# A nanobody against a helical face of a DUF1320 protein

The nanobody covers a mostly helical surface of a DUF1320 domain-containing protein from Paenibacillaceae. This surface combines nonpolar side chains with positively charged ones and a short stretch of loop.

Target sequence: MANKILTTETYHEEVRGRLGVTEDVISNVDIDALSVLPIAEAKVIADVPDYAELVDDDRNYVYAAAVNMVAAILAPSMTARIAKSKKDFDFSIENQVVDWRARGIQLVDDAYALIDLISTVTPSADAPIFGVAGPTRFKERRRC

Starting nanobody: EVQLVESGGGLVQAGGSLRLSCVASGIIIDDNAMAWYRQPPGNERDWVATIWEGWTFYADSVKGRFTVSRDNAKNTLYLQMNSLEPEDTATYYCWDLSNGIWGQGTLVTVSS

This is the structural model for those sequences.
């Protein structure tokens, strides 16, 4: 069935634009996969249940948030996807290092910032403080 | 080198339960978008469930019966399948969207 938010003809290019890649890296089929697009939209809709009734700027905000969420779910896979699509260009791309997991986090954060602009959404003034639920497991950043 | 290995499939009576495991090696699955798919005999692969950053999503046909989860300490994705029906018979595959890799699959047969 049809998409719930991303209903224009341009959303595939908008997603690729957020990632800075071309269709040979991420195809329209990759974007439309059931494990990608509906999930990204559902994540936005969880905070914007009235998405279908939004107009004007609010509609643009929810749309942009959904674009960002699709790009965010795909972002960690970009290293593998770029490697598969490259042929002769190892020597010419070395200075374009992207931390794709960090980019994905940024895209989610940007999506929530857009959602907070929607006039029917109550920004969480009491957002749960996600302090340390226990000691930081240094194995990840340092820790991992 | 980078692998997903599913296990836990088998033959079960209708109404029964199974828990599938997908152990990742060569990668860390922490907050990756991970999914379960299934391929019924003679059919195409169907999406079952996705977990992304602690959010879970389910196909309508399994909602309320199946639960996807993961244990980051064990680098393992799980699918708890309850109230199994013969229509759940399929080969179940683990998918790591972030790394673009599939597991080999584990067969679940639900007998009536």
């Amino acid at each position: 069935m049809a998409n719930k938010i991303l209903t224009t003809e341009t959303y595939h290019e908008e997603v690729r634009g957020r990632l800075g890649v071309t269709e040979d890296v991420i195809s329209n089929v990759d974007i439309d996969a059931l494990s990608v697009l509906p999930i990204a939209e559902a994540k936005v809709i969880a905070d914007v249940p009235d998405y279908a009734e939004l107009v004007d700027d609010d509609r643009n905000y929810v749309y942009a948030a959904a674009v960002n969420m699709v790009a965010a779910i795909l972002a960690p896979s970009m290293t593998a996807r770029i490697a598969k699509s490259k042929k002769d260009f190892d020597f010419s791309i070395e200075n374009q290092v992207v931390d794709w997991r960090a980019r994905g986090i940024q895209l989610v954060d940007d999506a929530y910032a857009l959602i907070d602009l929607i006039s029917t959404v109550t920004p969480s003034a009491d957002a749960p403080i996600f302090g340390v639920a226990g000691p930081t497991r240094f194995k990840e950043r340092r820790r991992c | 080198e980078v692998q997903l290995v599913e296990s836990g499939g088998g033959l079960v009576q209708a109404g029964g339960s199974l828990r599938l495991s997908c152990v990742a090696s060569g990668i860390i699955i922490d907050d990756n978008a991970m999914a379960w798919y299934r391929q019924p005999p003679g059919n195409e692969r169907d999406w079952v469930a996705t977990i992304w950053e602690g959010w879970t999503f389910y196909a309508d046909s399994v909602k309320g019966r199946f639960t996807v989860s993961r244990d980051n300490a064990k680098n393992t994705l799980y699918l708890q399948m309850n109230s199994l029906e013969p229509e759940d018979t399929a080969t179940y595959y683990c998918w790591d969207l972030s790394n673009g890799i599939w597991g080999q699959g584990t067969l679940v047969t639900v007998s009536s």

Numbering is sequential along each chain and follows no antibody scheme. At the start, binder Trp52 in CDR2 lies against target Lys43, Met69, Ala72, Ile73 and Val108. CDR1 reaches target Arg101, CDR3 meets target Ile73, Pro76 and Ser77, and the framework covers the target loop at Leu34 and Ser35.

Structures and effects alike are computed rather than measured, with each effect reflecting how a model rates the predicted interface. Each mutant is compared with the parent sequence, meaning the best design up to that point.

## 1. G54D

G54D, in CDR2, is predicted to boost binding. Neither the glycine nor the aspartate keeps a consistent contact with the target, so the contacts do not explain the gain. Aspartate may restrain the loop or add useful negative charge near a basic surface. The mutation joins the parent sequence.

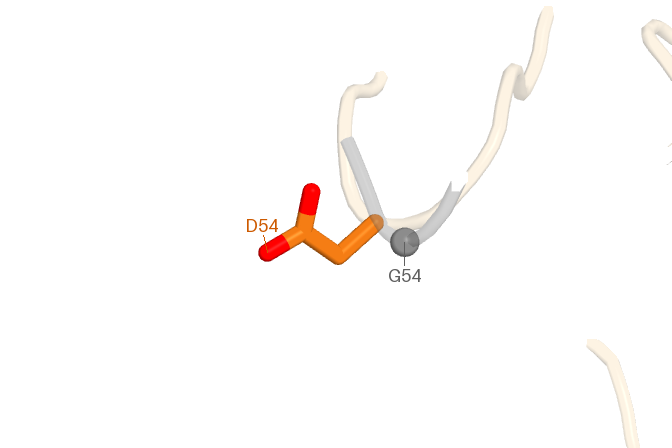
G54D is shown with the old residue in gray and the new one in orange; target residues, blue in close-ups, are too distant to appear here. These views use one predicted model apiece and draw its polar contacts as dashes; the text goes by what most predictions agree on, which may be fewer bonds.

## 2. S98G

With S98G in CDR3, predicted affinity falls. Binder Ser98 rests against target Pro76 and shares a main-chain hydrogen bond with target Ser77, whereas glycine only grazes both. Glycine has the backbone atoms for that bond, so its flexibility may be the problem. Contacts with target Val108 and Pro38 also disappear, although binder Asp31 gains a salt bridge to target Arg101 and binder Trp47 reaches target Ile39. Ser98 stays.

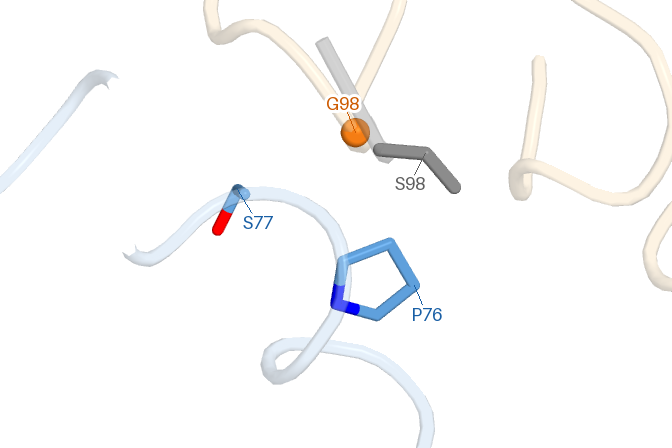
S98G is shown beside target Pro76 and Ser77.

## 3. N99E

The CDR3 mutation N99E is expected to hurt binding. Binder Asn99 makes only glancing contact with target Ala80 and Arg101. An acid might seem a natural partner for that arginine, but the mutant cannot be placed reliably on the target, and the cause of the loss remains unclear. The parent sequence keeps Asn99.

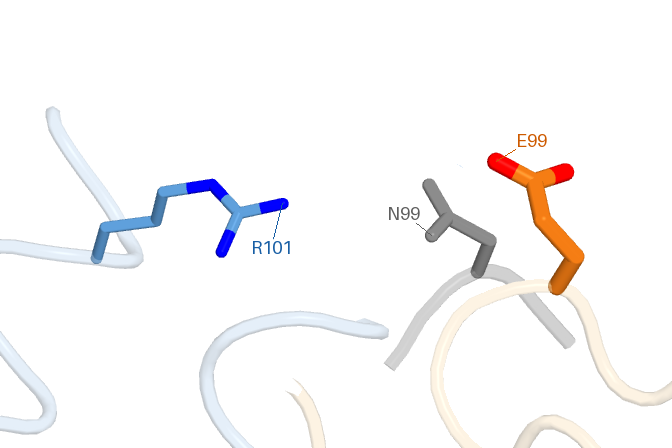
N99E is shown with target Arg101.

## 4. L97A

Computed binding goes down with L97A. In the parent sequence, this CDR3 leucine lies against target Val36 and Ile73. The mutant's binding position is uncertain, but alanine is plausibly too short to cover these nonpolar side chains. Leu97 is retained.

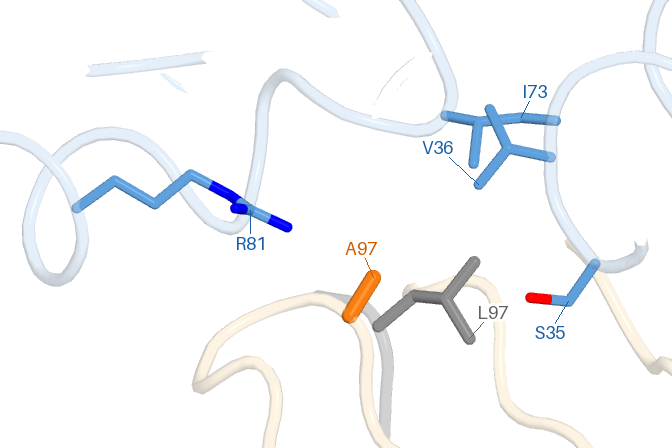
L97A is shown among target Ser35, Val36, Ile73 and Arg81.

## 5. W55Q

W55Q, in CDR2, is predicted to diminish binding sharply. Binder Trp55 leans on target Lys43 and Ala46, and with glutamine there the model finds no dependable arrangement of the complex. A polar amide probably makes a poor partner for an alanine and the hydrocarbon stem of a lysine. The mutation changes both size and polarity, so it cannot separate the two, and it is dropped.

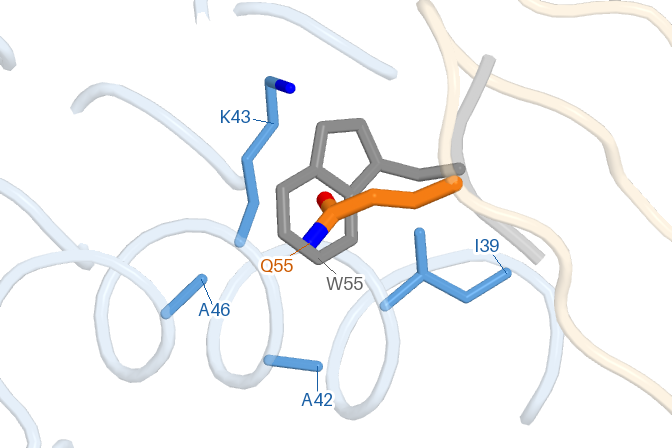
W55Q is shown with target Ile39, Ala42, Lys43 and Ala46.

## 6. E53D

The predicted effect of E53D, also in CDR2, is strongly negative. Binder Glu53 forms a salt bridge with target Lys43, while the mutant yields no trustworthy placement. Aspartate keeps the charge but is one methylene shorter, which suggests that the reach and orientation of the acid matter here. Glu53 remains.

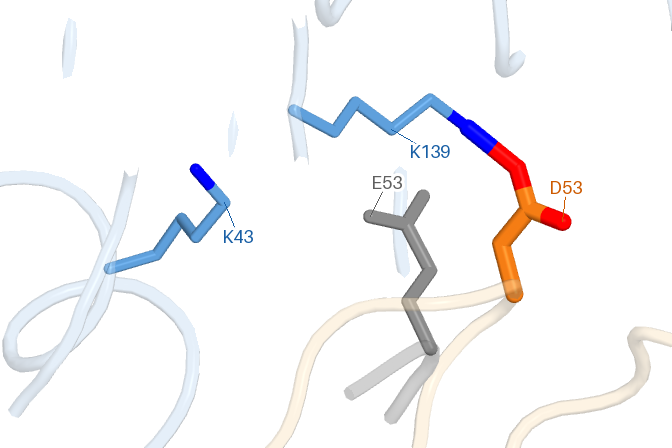
E53D is shown with target Lys43 and Lys139.

## 7. N32D

Predicted affinity rises markedly with N32D in CDR1. The hydrogen bond from binder Asn32 to target Arg101 becomes a salt bridge, adding charge attraction with almost no change in shape. Elsewhere, binder Thr50 gains a hydrogen bond to the backbone of target Ser35, so part of the benefit may come from how the whole nanobody settles. Asp32 is carried forward.

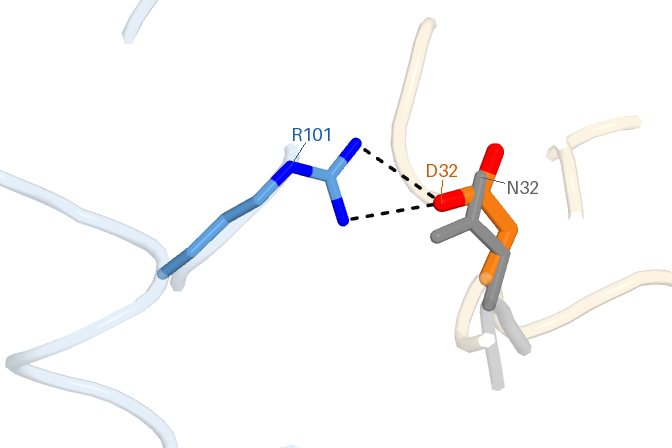
N32D is shown next to target Arg101.

## 8. G100F

G100F is expected to help binding. The CDR3 glycine has no lasting contact with the target, whereas phenylalanine lies against target Ala80, Arg81 and Lys84. Arginine and lysine have long hydrocarbon stems that can support an aromatic ring, and covering this extra surface is a likely source of the gain. Binder Ser98 also gains packing against target Pro76. This mutant becomes the parent sequence.

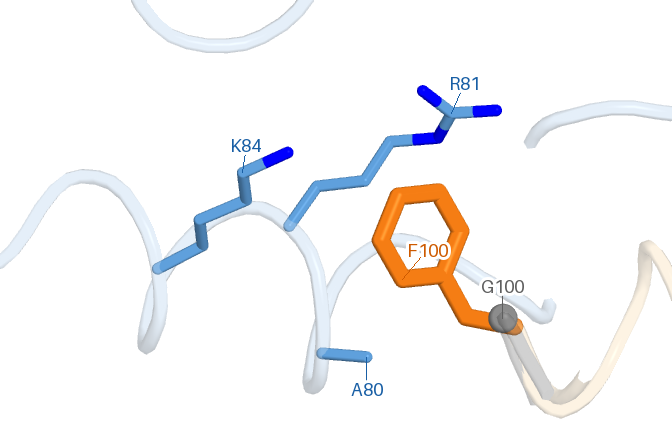
G100F is shown with target Ala80, Arg81 and Lys84.

## 9. D30S+W55V+F57A

Computed binding goes up with D30S+W55V+F57A. Binder position 30, in CDR1, has no regular target partner before or after. In CDR2, Val55 keeps the tryptophan's contacts with target Ile39 and Lys43 but gives up Ala46. Binder Ala57 still meets target Pro38 and Ile39, though no longer Met1 or Ala42.

Meanwhile, binder Asp54 forms a salt bridge with target Lys43, binder Trp52 reaches target Ile39, and binder Phe100 extends to target Ser77. Smaller side chains may let CDR2 seat differently, although no single mutation can be credited. Set beside W55Q, the result suggests that position 55 needs nonpolar character more than bulk. All three mutations are kept.

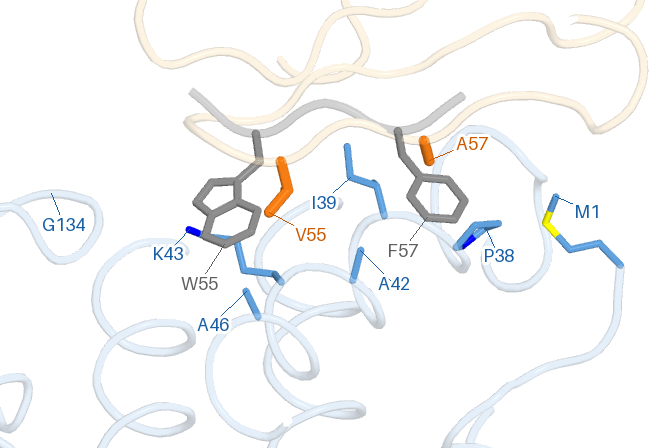
W55V+F57A is shown with target residues including Met1, Pro38, Ile39, Ala42, Lys43 and Ala46.

## 10. I51M+Y58R+S98T

For I51M+Y58R+S98T, the predicted effect is negative. The CDR2 mutations are peripheral: Met51 loses the isoleucine's faint contact with target Ile39, and binder Arg58 just reaches target Met1. In CDR3, Thr98 stays against target Pro76 but lacks the main-chain hydrogen bond to target Ser77. That loss echoes S98G and may reflect the backbone preferences of a branched residue, though the other mutations could contribute. The parent sequence is unchanged.

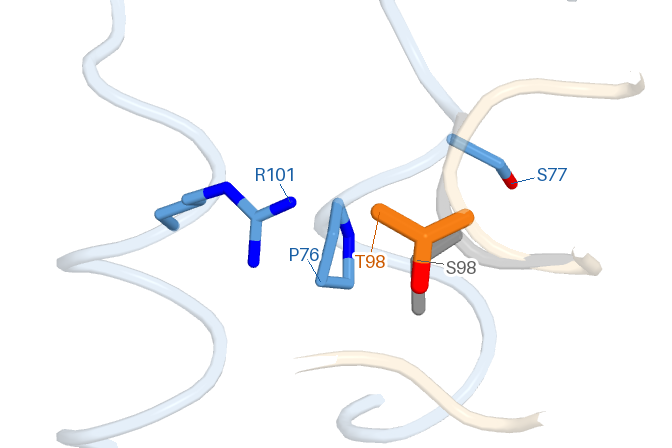
S98T is shown with target Pro76, Ser77 and Arg101.

## 11. D32E+L97F+S98D

Predicted affinity falls steeply with D32E+L97F+S98D. In the parent sequence, these CDR1 and CDR3 positions supply the salt bridge to target Arg101, the nonpolar contact with target Val36 and Ile73, and the backbone bond to target Ser77. The mutant has no well-defined binding mode. A longer acid, a bulkier ring or a new charge could each disturb the fit, and their effects cannot be separated. None is adopted.

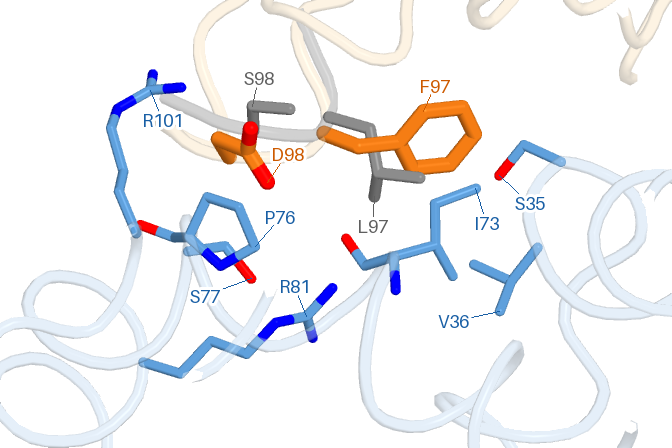
L97F+S98D is shown with the mutant laid onto the pose of the parent sequence, near target residues including Val36, Ile73, Pro76, Ser77 and Arg101.

## 12. T56R

T56R leaves computed binding about the same. Threonine and arginine alike only brush target Ile39 from this CDR2 position. Tolerance of such a change in size and charge suggests that the side chain points mostly toward solvent. The parent sequence keeps Thr56.

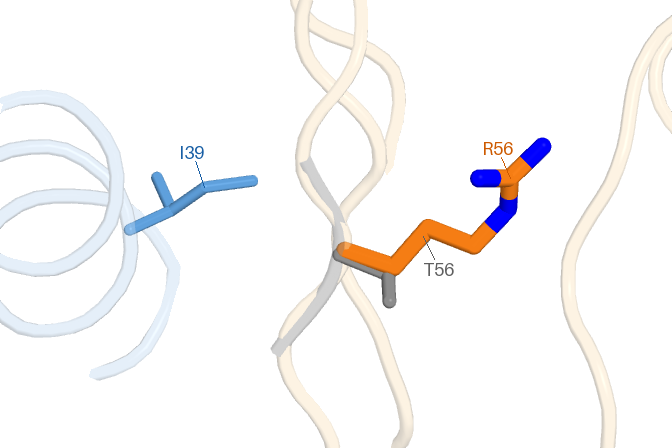
T56R is shown beside target Ile39.

## 13. D32S+Y58S+F100Y

The predicted effect of D32S+Y58S+F100Y is roughly neutral. In CDR3, Tyr100 covers target Ser77, Ala80, Arg81 and Lys84 as phenylalanine does, and in CDR2, Ser58 skims target Met1. In CDR1, Ser32 gives up the salt bridge to target Arg101, but neighboring binder Asp31 gains a backbone hydrogen bond with that arginine.

Given the large effect of N32D, a loss would have been unsurprising. The new bond or the accompanying mutations may compensate, so the salt bridge appears dispensable in this combination. The mutant is not carried forward.

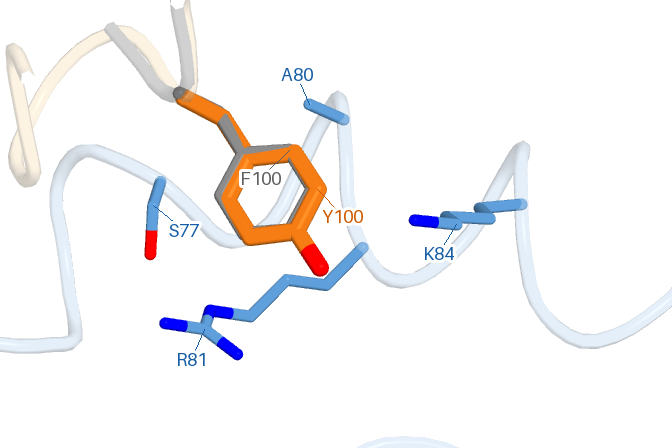
F100Y is shown with target Ser77, Ala80, Arg81 and Lys84.

## 14. L97V

Predicted affinity holds about steady with L97V in CDR3. Valine keeps the contact with target Ile73 but no longer reaches target Val36. Binder Ala33 and Trp52 lose touch with target Ile73 and Ile39, respectively, while binder Trp47 gains target Pro38. Together with L97A, this suggests that enough nonpolar bulk to meet Ile73 matters more than reaching Val36. Leu97 stays.

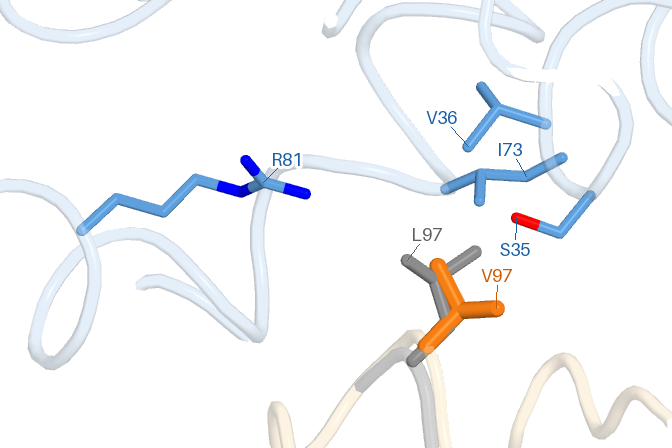
L97V is shown among target Ser35, Val36, Ile73 and Arg81.

## 15. T50I+D54N+F100H

T50I+D54N+F100H is expected to hurt binding severely. In CDR2 of the parent sequence, Thr50 hydrogen-bonds to the backbone of target Ser35 and touches target Ile39, while binder Asp54 pairs with target Lys43. Isoleucine removes the hydroxyl and asparagine the charge. In CDR3, histidine puts a smaller, more polar ring where Phe100 covers target Ser77, Ala80, Arg81 and Lys84. The modelled complex is too uncertain to show which change matters most, and all three are discarded.

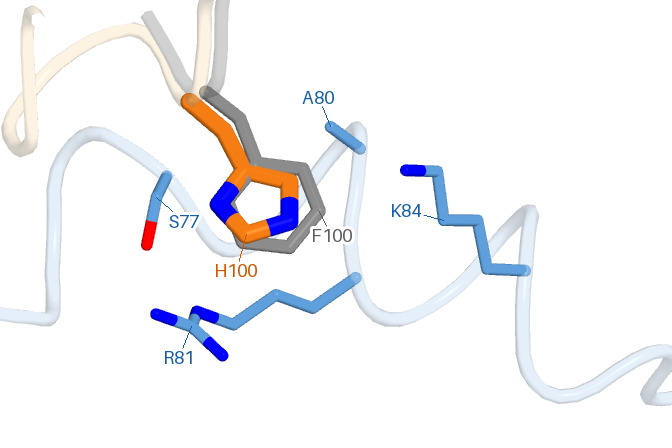
F100H is shown with target Ser77, Ala80, Arg81 and Lys84.

## 16. A57M

With A57M in CDR2, computed binding is essentially unchanged. Methionine keeps the contacts with target Pro38 and Ile39 and recovers those with Met1 and Ala42 that the original phenylalanine makes. Binder Thr50, however, loses its hydrogen bond to target Ser35. These changes may cancel, or the extra surface may be worth little. Ala57 is retained.

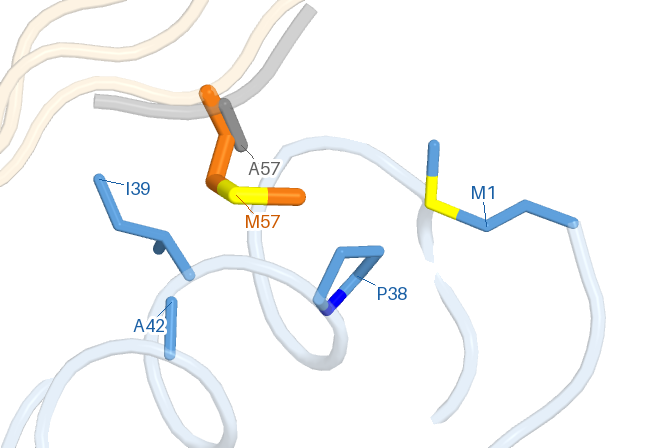
A57M is shown with target Met1, Pro38, Ile39 and Ala42.

## The resulting design and what the target wants

The best design overall carries D30S+N32D+G54D+W55V+F57A+G100F. Its predicted binding is far better than that of the starting nanobody, and its interface is modelled with confidence.

Final sequence: EVQLVESGGGLVQAGGSLRLSCVASGIIISDDAMAWYRQPPGNERDWVATIWEDVTAYADSVKGRFTVSRDNAKNTLYLQMNSLEPEDTATYYCWDLSNFIWGQGTLVTVSS

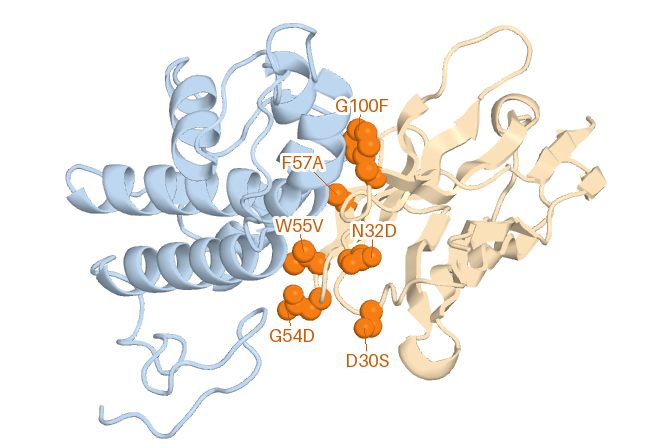
The whole final complex is shown with the target in pale blue, the binder in pale orange and the side chains that differ from the start as orange spheres.

The predictions favor a nonpolar center with acids facing the target's basic residues. Binder Trp52 spans target Ile39, Lys43, Met69, Ala72, Ile73 and Val108, binder Ala33 adds to the cover of Ile73, and framework Tyr37 and Trp47 hold the target loop around Ser35. These binder residues are never mutated, so their importance is inferred from contacts alone.

Target Lys43 is best served by glutamate at binder position 53, with aspartate at 54 alongside. Opposite target Arg101, aspartate at binder position 32 is strongly favored over asparagine, although serine is tolerated in one combination. In CDR3, the predictions favor leucine or valine at 97 against target Ile73, serine at 98 for the backbone bond to target Ser77, and phenylalanine at 100 over target Ala80, Arg81 and Lys84, with tyrosine a plausible alternative. Binder Thr50 and Asn99 are worth keeping for their modelled hydrogen bonds to target Ser35 and Arg101, respectively. Modest nonpolar side chains appear sufficient at binder positions 55 and 57, and neither arginine at 56 nor methionine at 57 adds a predicted benefit.

The predictions argue against shortening the binder's acid at 53, and against glutamine at 55, alanine at 97, glycine at 98 or glutamate at 99. The combinations I51M+Y58R+S98T, D32E+L97F+S98D and T50I+D54N+F100H are also disfavored, although their individual mutations remain untested alone.